Designing a minibinder against a Sinobacterium cytidylyltransferase

The starting design is a 79-residue minibinder that lays two helices against its target, 2-C-methyl-D-erythritol 4-phosphate cytidylyltransferase from Sinobacterium. All structures and binding effects described here are computer predictions, and none has been measured.

Target sequence: MAAVGAVEEASAYWFVVPAAGIGSRFGADKPKQYALIDEYCVIEHSITRLLQWRPSSQVVVAVAERDRWWSQLSISQDPRVNTVIGGGERAQSVFNALEFIQDRAGSNVWVLVHDAARPCVDSASLTRLEHRVQEEGSGGLLAIPVADTLKKASLQNTVRQTVDRSALWAAQTPQMFRFQPLFSALQQALMTGRIVTDEASALEYQGVEPVLVEGDCRNIKITRPEDIDLARFYIASERL

Starting binder sequence: SAERLREIAEILREQEEALRDAKELIEEEQAELEEIEYAGDYDDADRQRAEDLEELGILVYQMMFAVQQAQNVVRRASQ

Modelled complex:
């Protein structure tokens, strides 16, 4: 009989938040992750969601070398939040963050990589991801089955093909992996010049089949100014 | 010296920007070849060009990684 009465502590993780992107179609003079949603900017919401879910965790944020906004945010001073300089591509920013983790953690820790521009991720989705990935062991990601008909476009933006969407999912974040497989896969992809669009794709080049875990449609990525209003609505709705 | 390290860092930043420009041009050329393939006009020369562009893309990505690693060394040396 297992011992009864011990309180199981919540797991502690390493979160990686690549935030070195600049010059999005958001238009103006600062990166989209620093646009405000009420009192806090997009990236602050994104990080806070992770730390509220697992408060004992560490965060590594990768910022652009000439970033002039991150250090002004109070969350950048949180002792759980670490800053590194990212690269020109998302994969390089994630790799730099993993190098930071390598110096400070064992090779078998869990790493969750999360978009700076996803301020609405919910705890239920995070817990489903955690449970499924720990059960499966090979890693996984939040994703949503594709609902809309997909069209492949010509260079002139006319329809070339309707794509069969059965079995297609739209990838979200976080994406959750053991440190060493993730680090090795990403390093190998970068060294051999393979295109890495997300962390899962690096593992896929190594023959890993990450599990798709259904996320929430409200876990949007802020890509246009209109998405700010939608994110605000979702955040306000959670408070009831 | 601090001045020399700053000069090296600027050179590396310029190289990264140039490589990104090359990557975009390679992607545009690859997209054009996809249009030719869709149209059914894809011949052996087009196939060879696609293979060459894939190899070139790999090499450009490898160079971008090397530049990033060099930038990391310069940052470390500047501390």
């Amino acid at each position: 009989m297992a011992a009864v009465g011990a309180v199981e502590e919540a797991s502690a993780y390493w979160f990686v938040v690549p935030a070195a992107g600049i010059g999005s179609r958001f238009g103006a003079d600062k990166p989209k992750q620093y646009a405000l949603i009420d009192e806090y900017c997009v990236i602050e919401h994104s990080i806070t969601r992770l730390l509220q879910w697992r408060p004992s965790s560490q965060v590594v944020v990768a910022v652009a070398e000439r970033d002039r906004w991150w250090s002004q945010l109070s969350i950048s001073q949180d002792p759980r939040v670490n800053t590194v300089i990212g690269g020109g591509e998302r994969a390089q920013s994630v790799f730099n963050a993993l190098e930071f983790i390598q110096d400070r953690a064992g090779s078998n820790v869990w790493v969750l990589v999360h978009d700076a521009a996803r301020p609405c991720v919910d705890s239920a989705s995070l817990t489903r991801l955690e449970h499924r990935v720990q059960e499966e062991g090979s890693g996984g990601l939040l994703a949503i089955p594709v609902a809309d008909t997909l069209k492949k476009a010509s260079l002139q933006n006319t329809v070339r093909q309707t794509v069969d969407r059965s079995a297609l999912w739209a990838a979200q974040t976080p994406q959750m992996f053991r440190f060493q497989p993730l680090f090795s896969a990403l390093q190998q992809a970068l060294m051999t010049g393979r295109i890495v669009t997300d962390e899962a794709s690096a593992l896929e080049y190594q023959g890993v089949e990450p599990v798709l875990v259904e996320g929430d449609c409200r876990n949007i990525k802020i890509t246009r100014p209109e998405d700010i209003d939608l994110a605000r609505f979702y955040i306000a709705s959670e408070r009831l | 010296s601090a001045e020399r390290l700053r000069e090296i860092a600027e050179i590396l930043r310029e190289q990264e920007e140039a490589l990104r420009d090359a990557k975009e041009l390679i992607e545009e050329e690859q997209a054009e070849l996809e249009e030719i393939e869709y149209a059914g006009d894809y011949d052996d020369a087009d196939r060879q060009r696609a293979e060459d562009l894939e190899e070139l893309g790999i090499l450009v990505y490898q160079m971008m990684f090397a530049v990033q690693q060099a930038q990391n060394v310069v940052r470390r040396a500047s501390q």

The binder's first helix runs past several target loops. Its E10 and R13 lie by target R66, E16 hydrogen-bonds to the backbone of target G88, and K23 pairs with target E89. Farther along, binder E35 and Y38 meet the patch formed by target S154, L155 and R160. On the second helix, binder I58, Y61 and Q62 lie along the target stretch from M191 to I195, F65 nestles against target F95, L190 and M191, and M64, Q68 and N72 face the target helix bearing Q92 and N96. Binder R75 reaches target E65 and I85.

Each mutant is made from the incumbent, the best design so far, and compared with it. Substitutions always refer to the binder.

What happens when Y38→D and Y61→M are made together? The pair is predicted to be neutral, so the starting design remains the incumbent. Y38 had rested against target R160 and hydrogen-bonded to its backbone. The aspartate instead forms a salt bridge with target K152, as does binder E34. On the second helix, methionine keeps the tyrosine's contact with target G193 but loses I195. Gains and losses may offset each other, though the two substitutions cannot be judged separately.

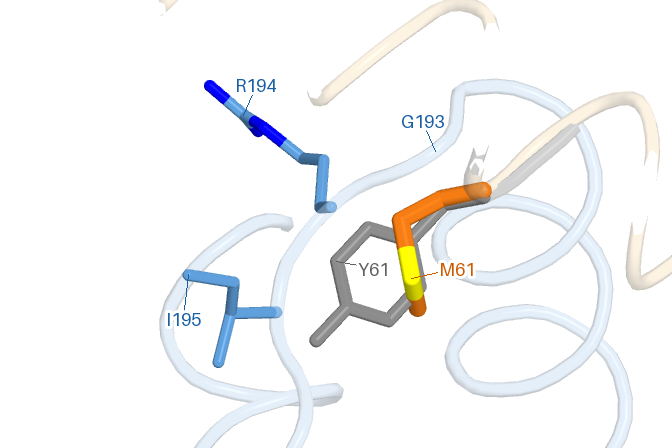
Y61→M beside target G193, R194 and I195, with the old side chain in gray, the new one in orange and target residues in blue. Only one of the repeated predictions is pictured each time, with dashes for its possible hydrogen bonds; the text follows the consensus of the predictions, so the two can differ.

How does Q68→N, on the second helix, fare? It is predicted to be beneficial, and this mutant becomes the incumbent. Asparagine stays against target Q92, as glutamine did, and adds a hydrogen bond to target N96. Binder Y61 also picks up a contact with target L190. The two amides differ by just one methylene, so the likely explanation is that the shorter side chain puts its polar end where N96 can meet it.

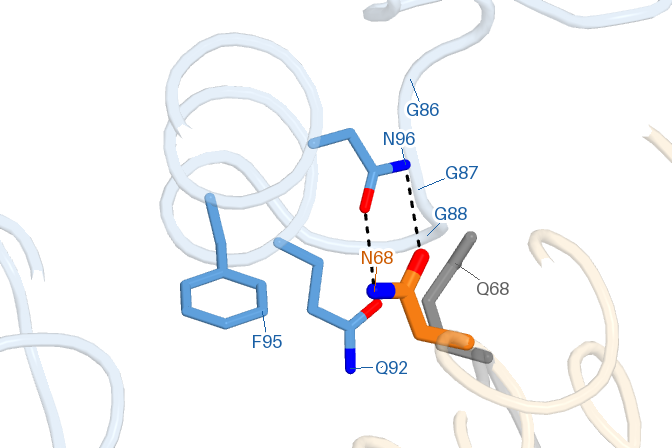
Q68→N with target G86 to G88, Q92, F95 and N96.

What does D43→G do in the binder's loop? The substitution is predicted to be tolerated, with no gain, and is not kept. Neither residue makes a lasting contact with the target. Glycine removes a charge and frees the backbone, but apparently too far from the interface to matter.

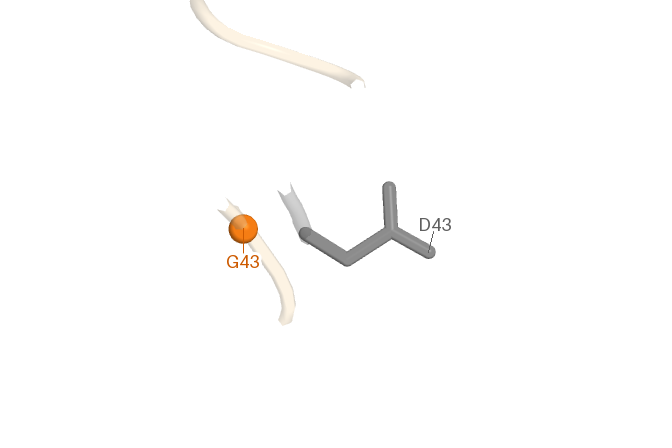
D43→G, with no target residue near enough to be drawn.

What about R75→Q, near the end of the second helix? The predicted effect is negative, and arginine stays. R75 both lies against target I85 and forms a salt bridge with target E65. Glutamine preserves the I85 contact but has no charge to offer the glutamate, which probably accounts for the setback.

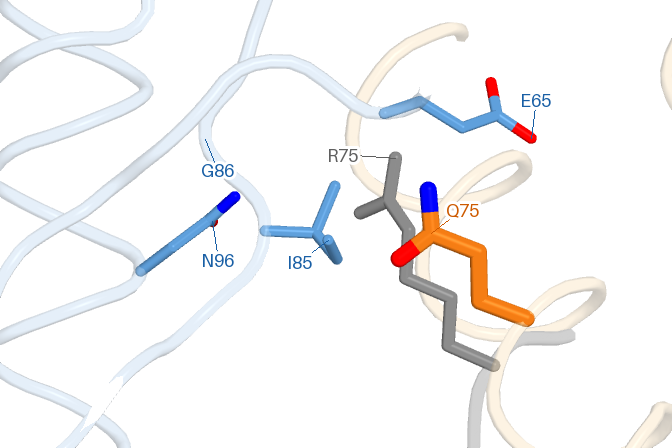
R75→Q with target E65, I85, G86 and N96.

How does the design respond to Q69→M? This mutant is predicted to be neutral, and the incumbent holds. Q69, on the second helix, hydrogen-bonds to target E99 in the incumbent, whereas methionine leans on the ring of target F95. A polar contact is exchanged for a hydrophobic one, seemingly of similar worth.

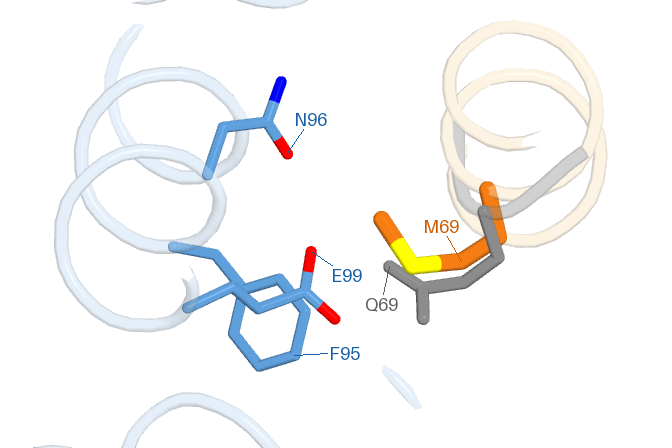
Q69→M with target F95, N96 and E99.

What comes of Y61→R? It is predicted to be strongly advantageous and joins N68 in a new incumbent. The tyrosine lay against target L190, G193 and R194. Arginine lies along G193 and I195 and also hydrogen-bonds to the backbone of G193. A long, flexible side chain tipped with hydrogen-bond donors is well suited to an exposed backbone carbonyl, and that fit plausibly underlies the gain. No salt bridge appears, so there is no sign that charge pairing is responsible.

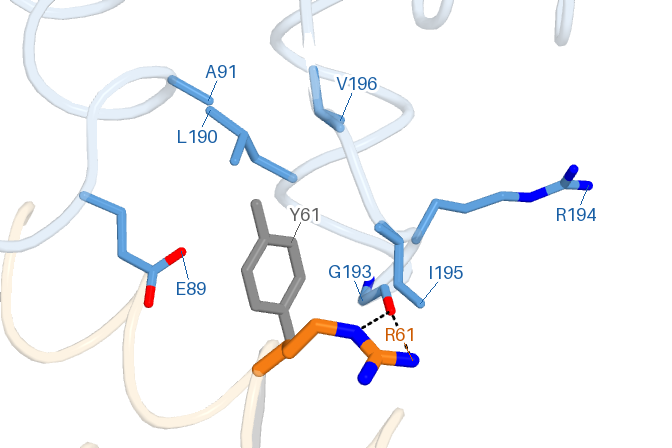
Y61→R with target E89, A91, L190 and G193 to V196.

What follows from reversing a charge on the first helix with R13→E? The reversal is predicted to be neutral and is not carried forward. R13 sits close to target R66, positive against positive, and glutamate turns that encounter into a salt bridge. The contacts do not explain why this brings no benefit, although ion pairs exposed to water are often worth little.

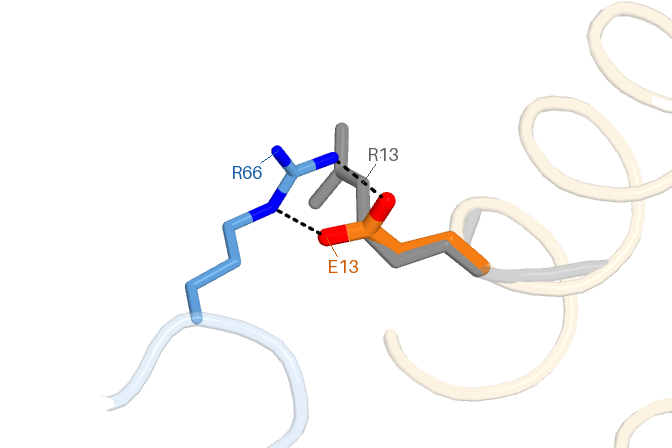
R13→E beside target R66.

And A31→E, farther along the same helix? Here too the prediction is neutral, leaving the incumbent in place. Alanine only grazes target L155, and glutamate does no more. The larger, charged side chain seems to find room but no partner.

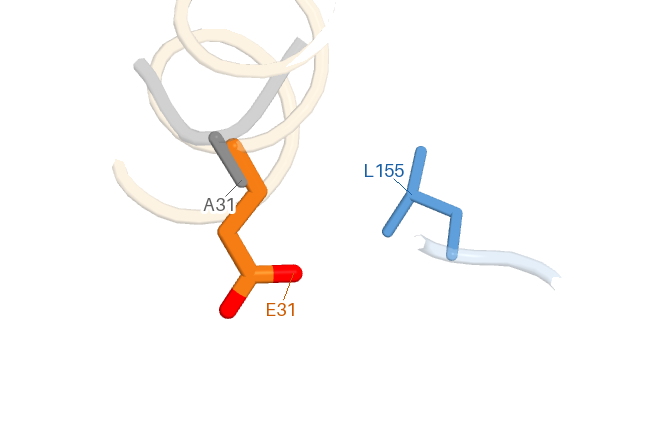
A31→E beside target L155.

What is the effect of combining E34→I with E35→R? Together they are predicted to be deleterious, and both glutamates are retained. E34 only brushed target R160, and isoleucine makes no steady contact. E35 did much more, resting against target S154 and L155, hydrogen-bonding to the L155 backbone and forming a salt bridge with R160. Arginine keeps only a side-by-side contact with L155.

Binder Y38 also loses its hydrogen bond to the R160 backbone. New contacts from Y38 to target L155 and from binder N72 to target E99 do not make up the difference. Replacing the acidic partner of R160 with another positive charge is the likelier cause, but this mutant does not isolate it.

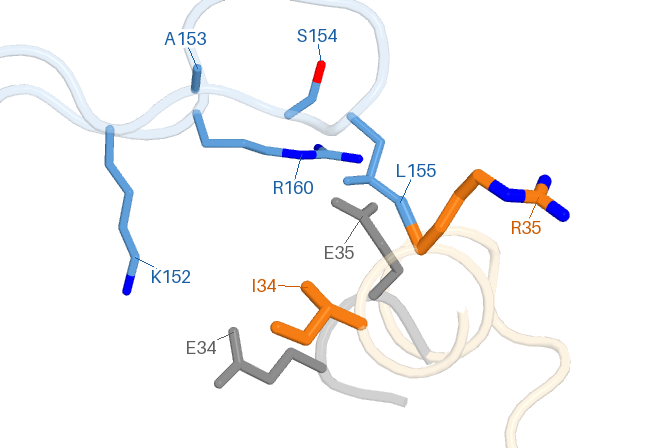
E35→R and E34→I with target K152 to L155 and R160.

What happens when Y38→F removes the tyrosine's hydroxyl? The change is predicted to be tolerated, without displacing the incumbent. The ring still rests against target R160, but the hydrogen bond to its backbone disappears. Elsewhere, binder R13 gains a salt bridge with target E65. The hydroxyl looks dispensable, unless that distant gain masks a cost.

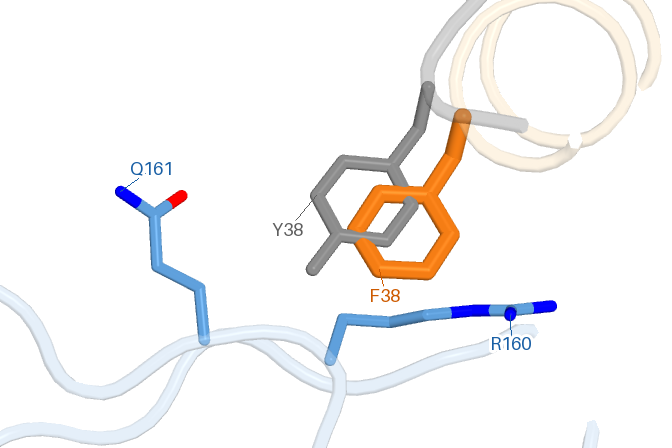
Y38→F with target R160 and Q161.

How does E34→A fare on its own? It is predicted to be neutral and is set aside. The glutamate's faint contact with target R160 vanishes, and alanine adds none. This strengthens the suspicion that position 35 was the trouble in the earlier double mutant, although alanine is not a direct test of isoleucine.

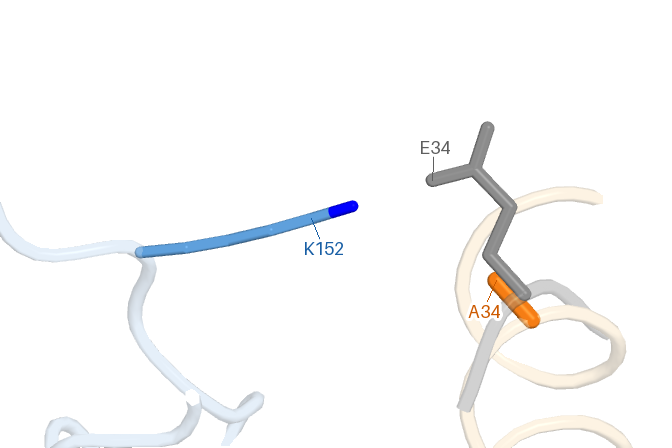
E34→A beside target K152.

What does K23→H do in the middle of the first helix? The predicted effect is negligible, so the incumbent keeps its lysine. K23 forms a salt bridge with target E89, while histidine, shorter and mostly uncharged, has no stable contact with the target. This particular ion pair appears to contribute little.

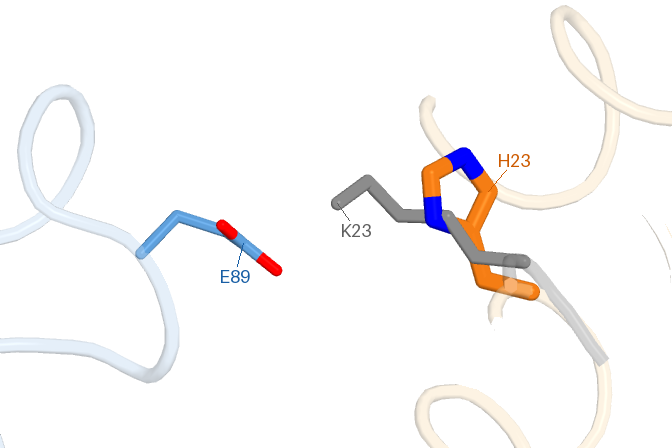
K23→H beside target E89.

What about R61→S? Serine is predicted to be damaging, and R61 stays. The small side chain still touches target G193 but gives up both the hydrogen bond to its backbone and the contact with I195. Serine can donate a hydrogen bond too, so reach is probably what it lacks. Of the residues tried here, only arginine makes that backbone bond.

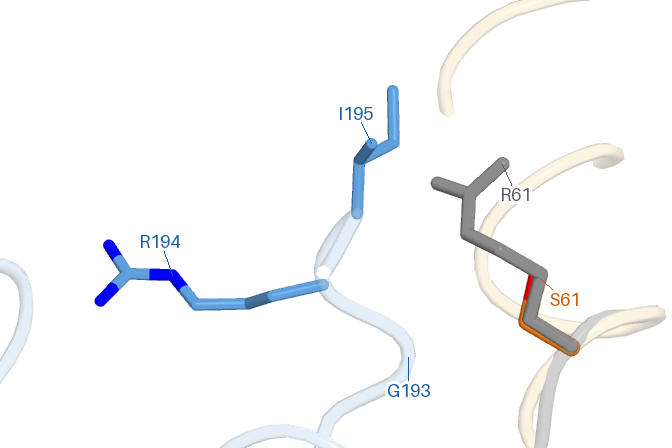
R61→S with target G193, R194 and I195.

How do E16→M and Q69→M behave as a pair? Their predicted effect is positive, and both enter the incumbent alongside R61 and N68. On the first helix, E16 hydrogen-bonded to the backbone of target G88, and methionine lies against that glycine instead. On the second, Q69 had been only skimming target F95, N96 and E99, and methionine settles against F95.

Glycine leaves the backbone open to close packing, and phenylalanine offers a nonpolar face, so both sites could suit a flexible hydrophobic residue. The earlier neutral result for Q69→M hints that position 16 matters. However, that test used a different incumbent and E16→M is never tried alone, so the credit belongs to the pair.

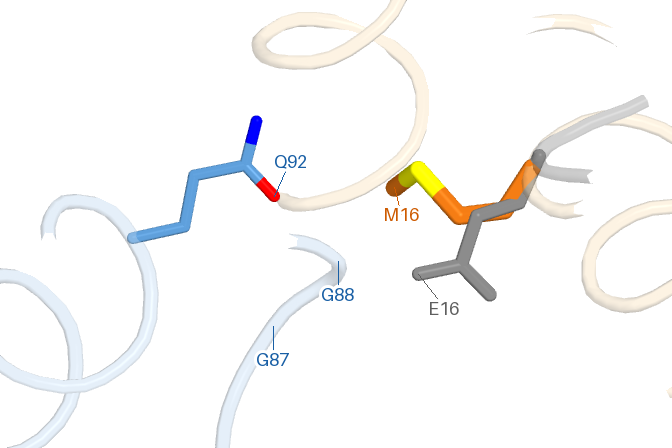
E16→M with target G87, G88 and Q92.

What is the result of R75→M? It is predicted to be deleterious, and the incumbent stands. Methionine mimics arginine's long nonpolar stem and keeps the contact with target I85, but the salt bridge to target E65 is gone. With polar glutamine and hydrophobic methionine falling short in the same way, the positive charge is the most plausible missing ingredient.

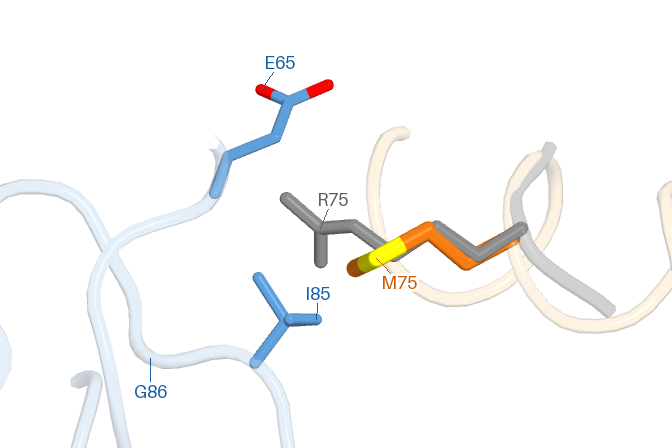
R75→M with target E65, I85 and G86.

How does E10→K, early in the first helix, turn out? This charge reversal is predicted to be tolerated but no improvement, and it is not adopted. The salt bridge from E10 to target R66 is lost, and lysine finds no regular partner. Binder R13 meanwhile pairs with target E65, which may compensate.

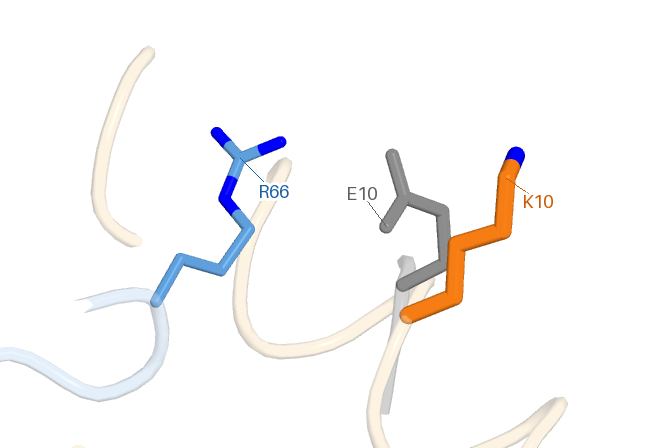
E10→K beside target R66.

What happens with E10→R and Q62→R together? The combination is predicted to be neutral, so the incumbent is unchanged. As with lysine, arginine at position 10 abandons target R66, and binder R13 pairs with target E65. On the second helix, R62 does just what glutamine did, hydrogen-bonding to the backbone of target M191 and resting against T192. Either long donor side chain seems able to fill that role.

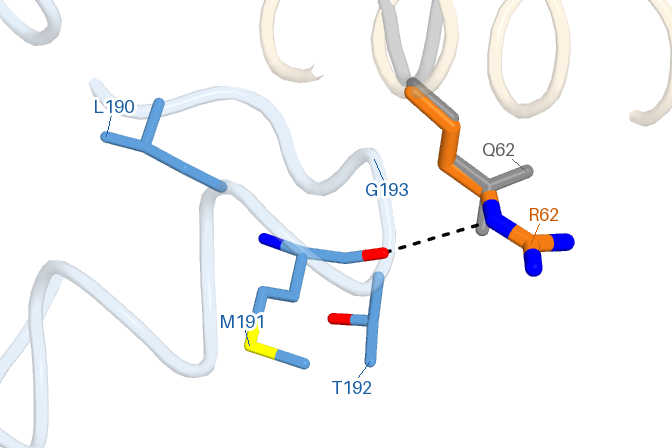
Q62→R with target L190, M191, T192 and G193.

What do R20→T and R75→T do in combination? They are predicted to be damaging, and neither is kept. R20, on the first helix, hydrogen-bonded to the backbone of target G88, while R75 engaged target E65 and I85. Neither short threonine stays in touch with the target. The other substitutions at position 75 suggest that losing this arginine could be enough to explain the result, so the value of R20 remains uncertain.

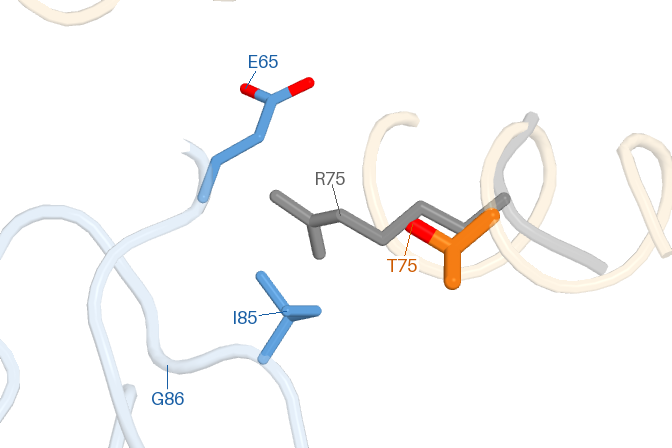
R75→T with target E65, I85 and G86.

The best design overall carries E16→M, Y61→R, Q68→N and Q69→M. Its interface is modelled with confidence, and its predicted binding is far better than that of the starting design.

Final binder sequence: SAERLREIAEILREQMEALRDAKELIEEEQAELEEIEYAGDYDDADRQRAEDLEELGILVRQMMFAVNMAQNVVRRASQ

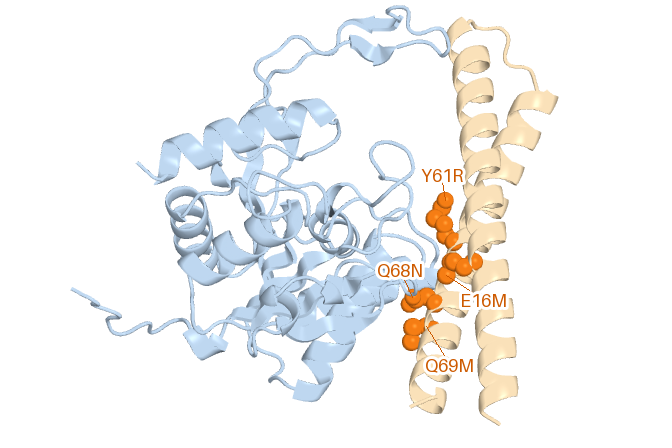
The final complex, with the target in pale blue, the binder in pale orange and the side chains that differ from the start as orange spheres.

So what does this target want from a binder? The predictions point most clearly to the second helix. They favor arginine at position 61, long enough to lie along target G193 and I195 while hydrogen-bonding to the backbone; asparagine at 68, placed to meet target N96; and arginine at 75, to pair with target E65. They also favor methionines at 16 and 69, taken together, against target G88 and F95, and probably an acidic residue at 35 facing target R160. Binder M64, F65 and N72 are part of the modelled interface but are never varied, so their importance is untested.

The predictions argue against a short side chain at 61, an uncharged one at 75, and the combination of isoleucine at 34 with arginine at 35. They are largely indifferent to the single substitutions tried at 10, 13, 23, 31, 34, 38 and 43, several of which make or break a salt bridge. What they favor is a side chain with the right reach and chemistry at a few particular sites, and simply adding charge pairs is not expected to improve binding.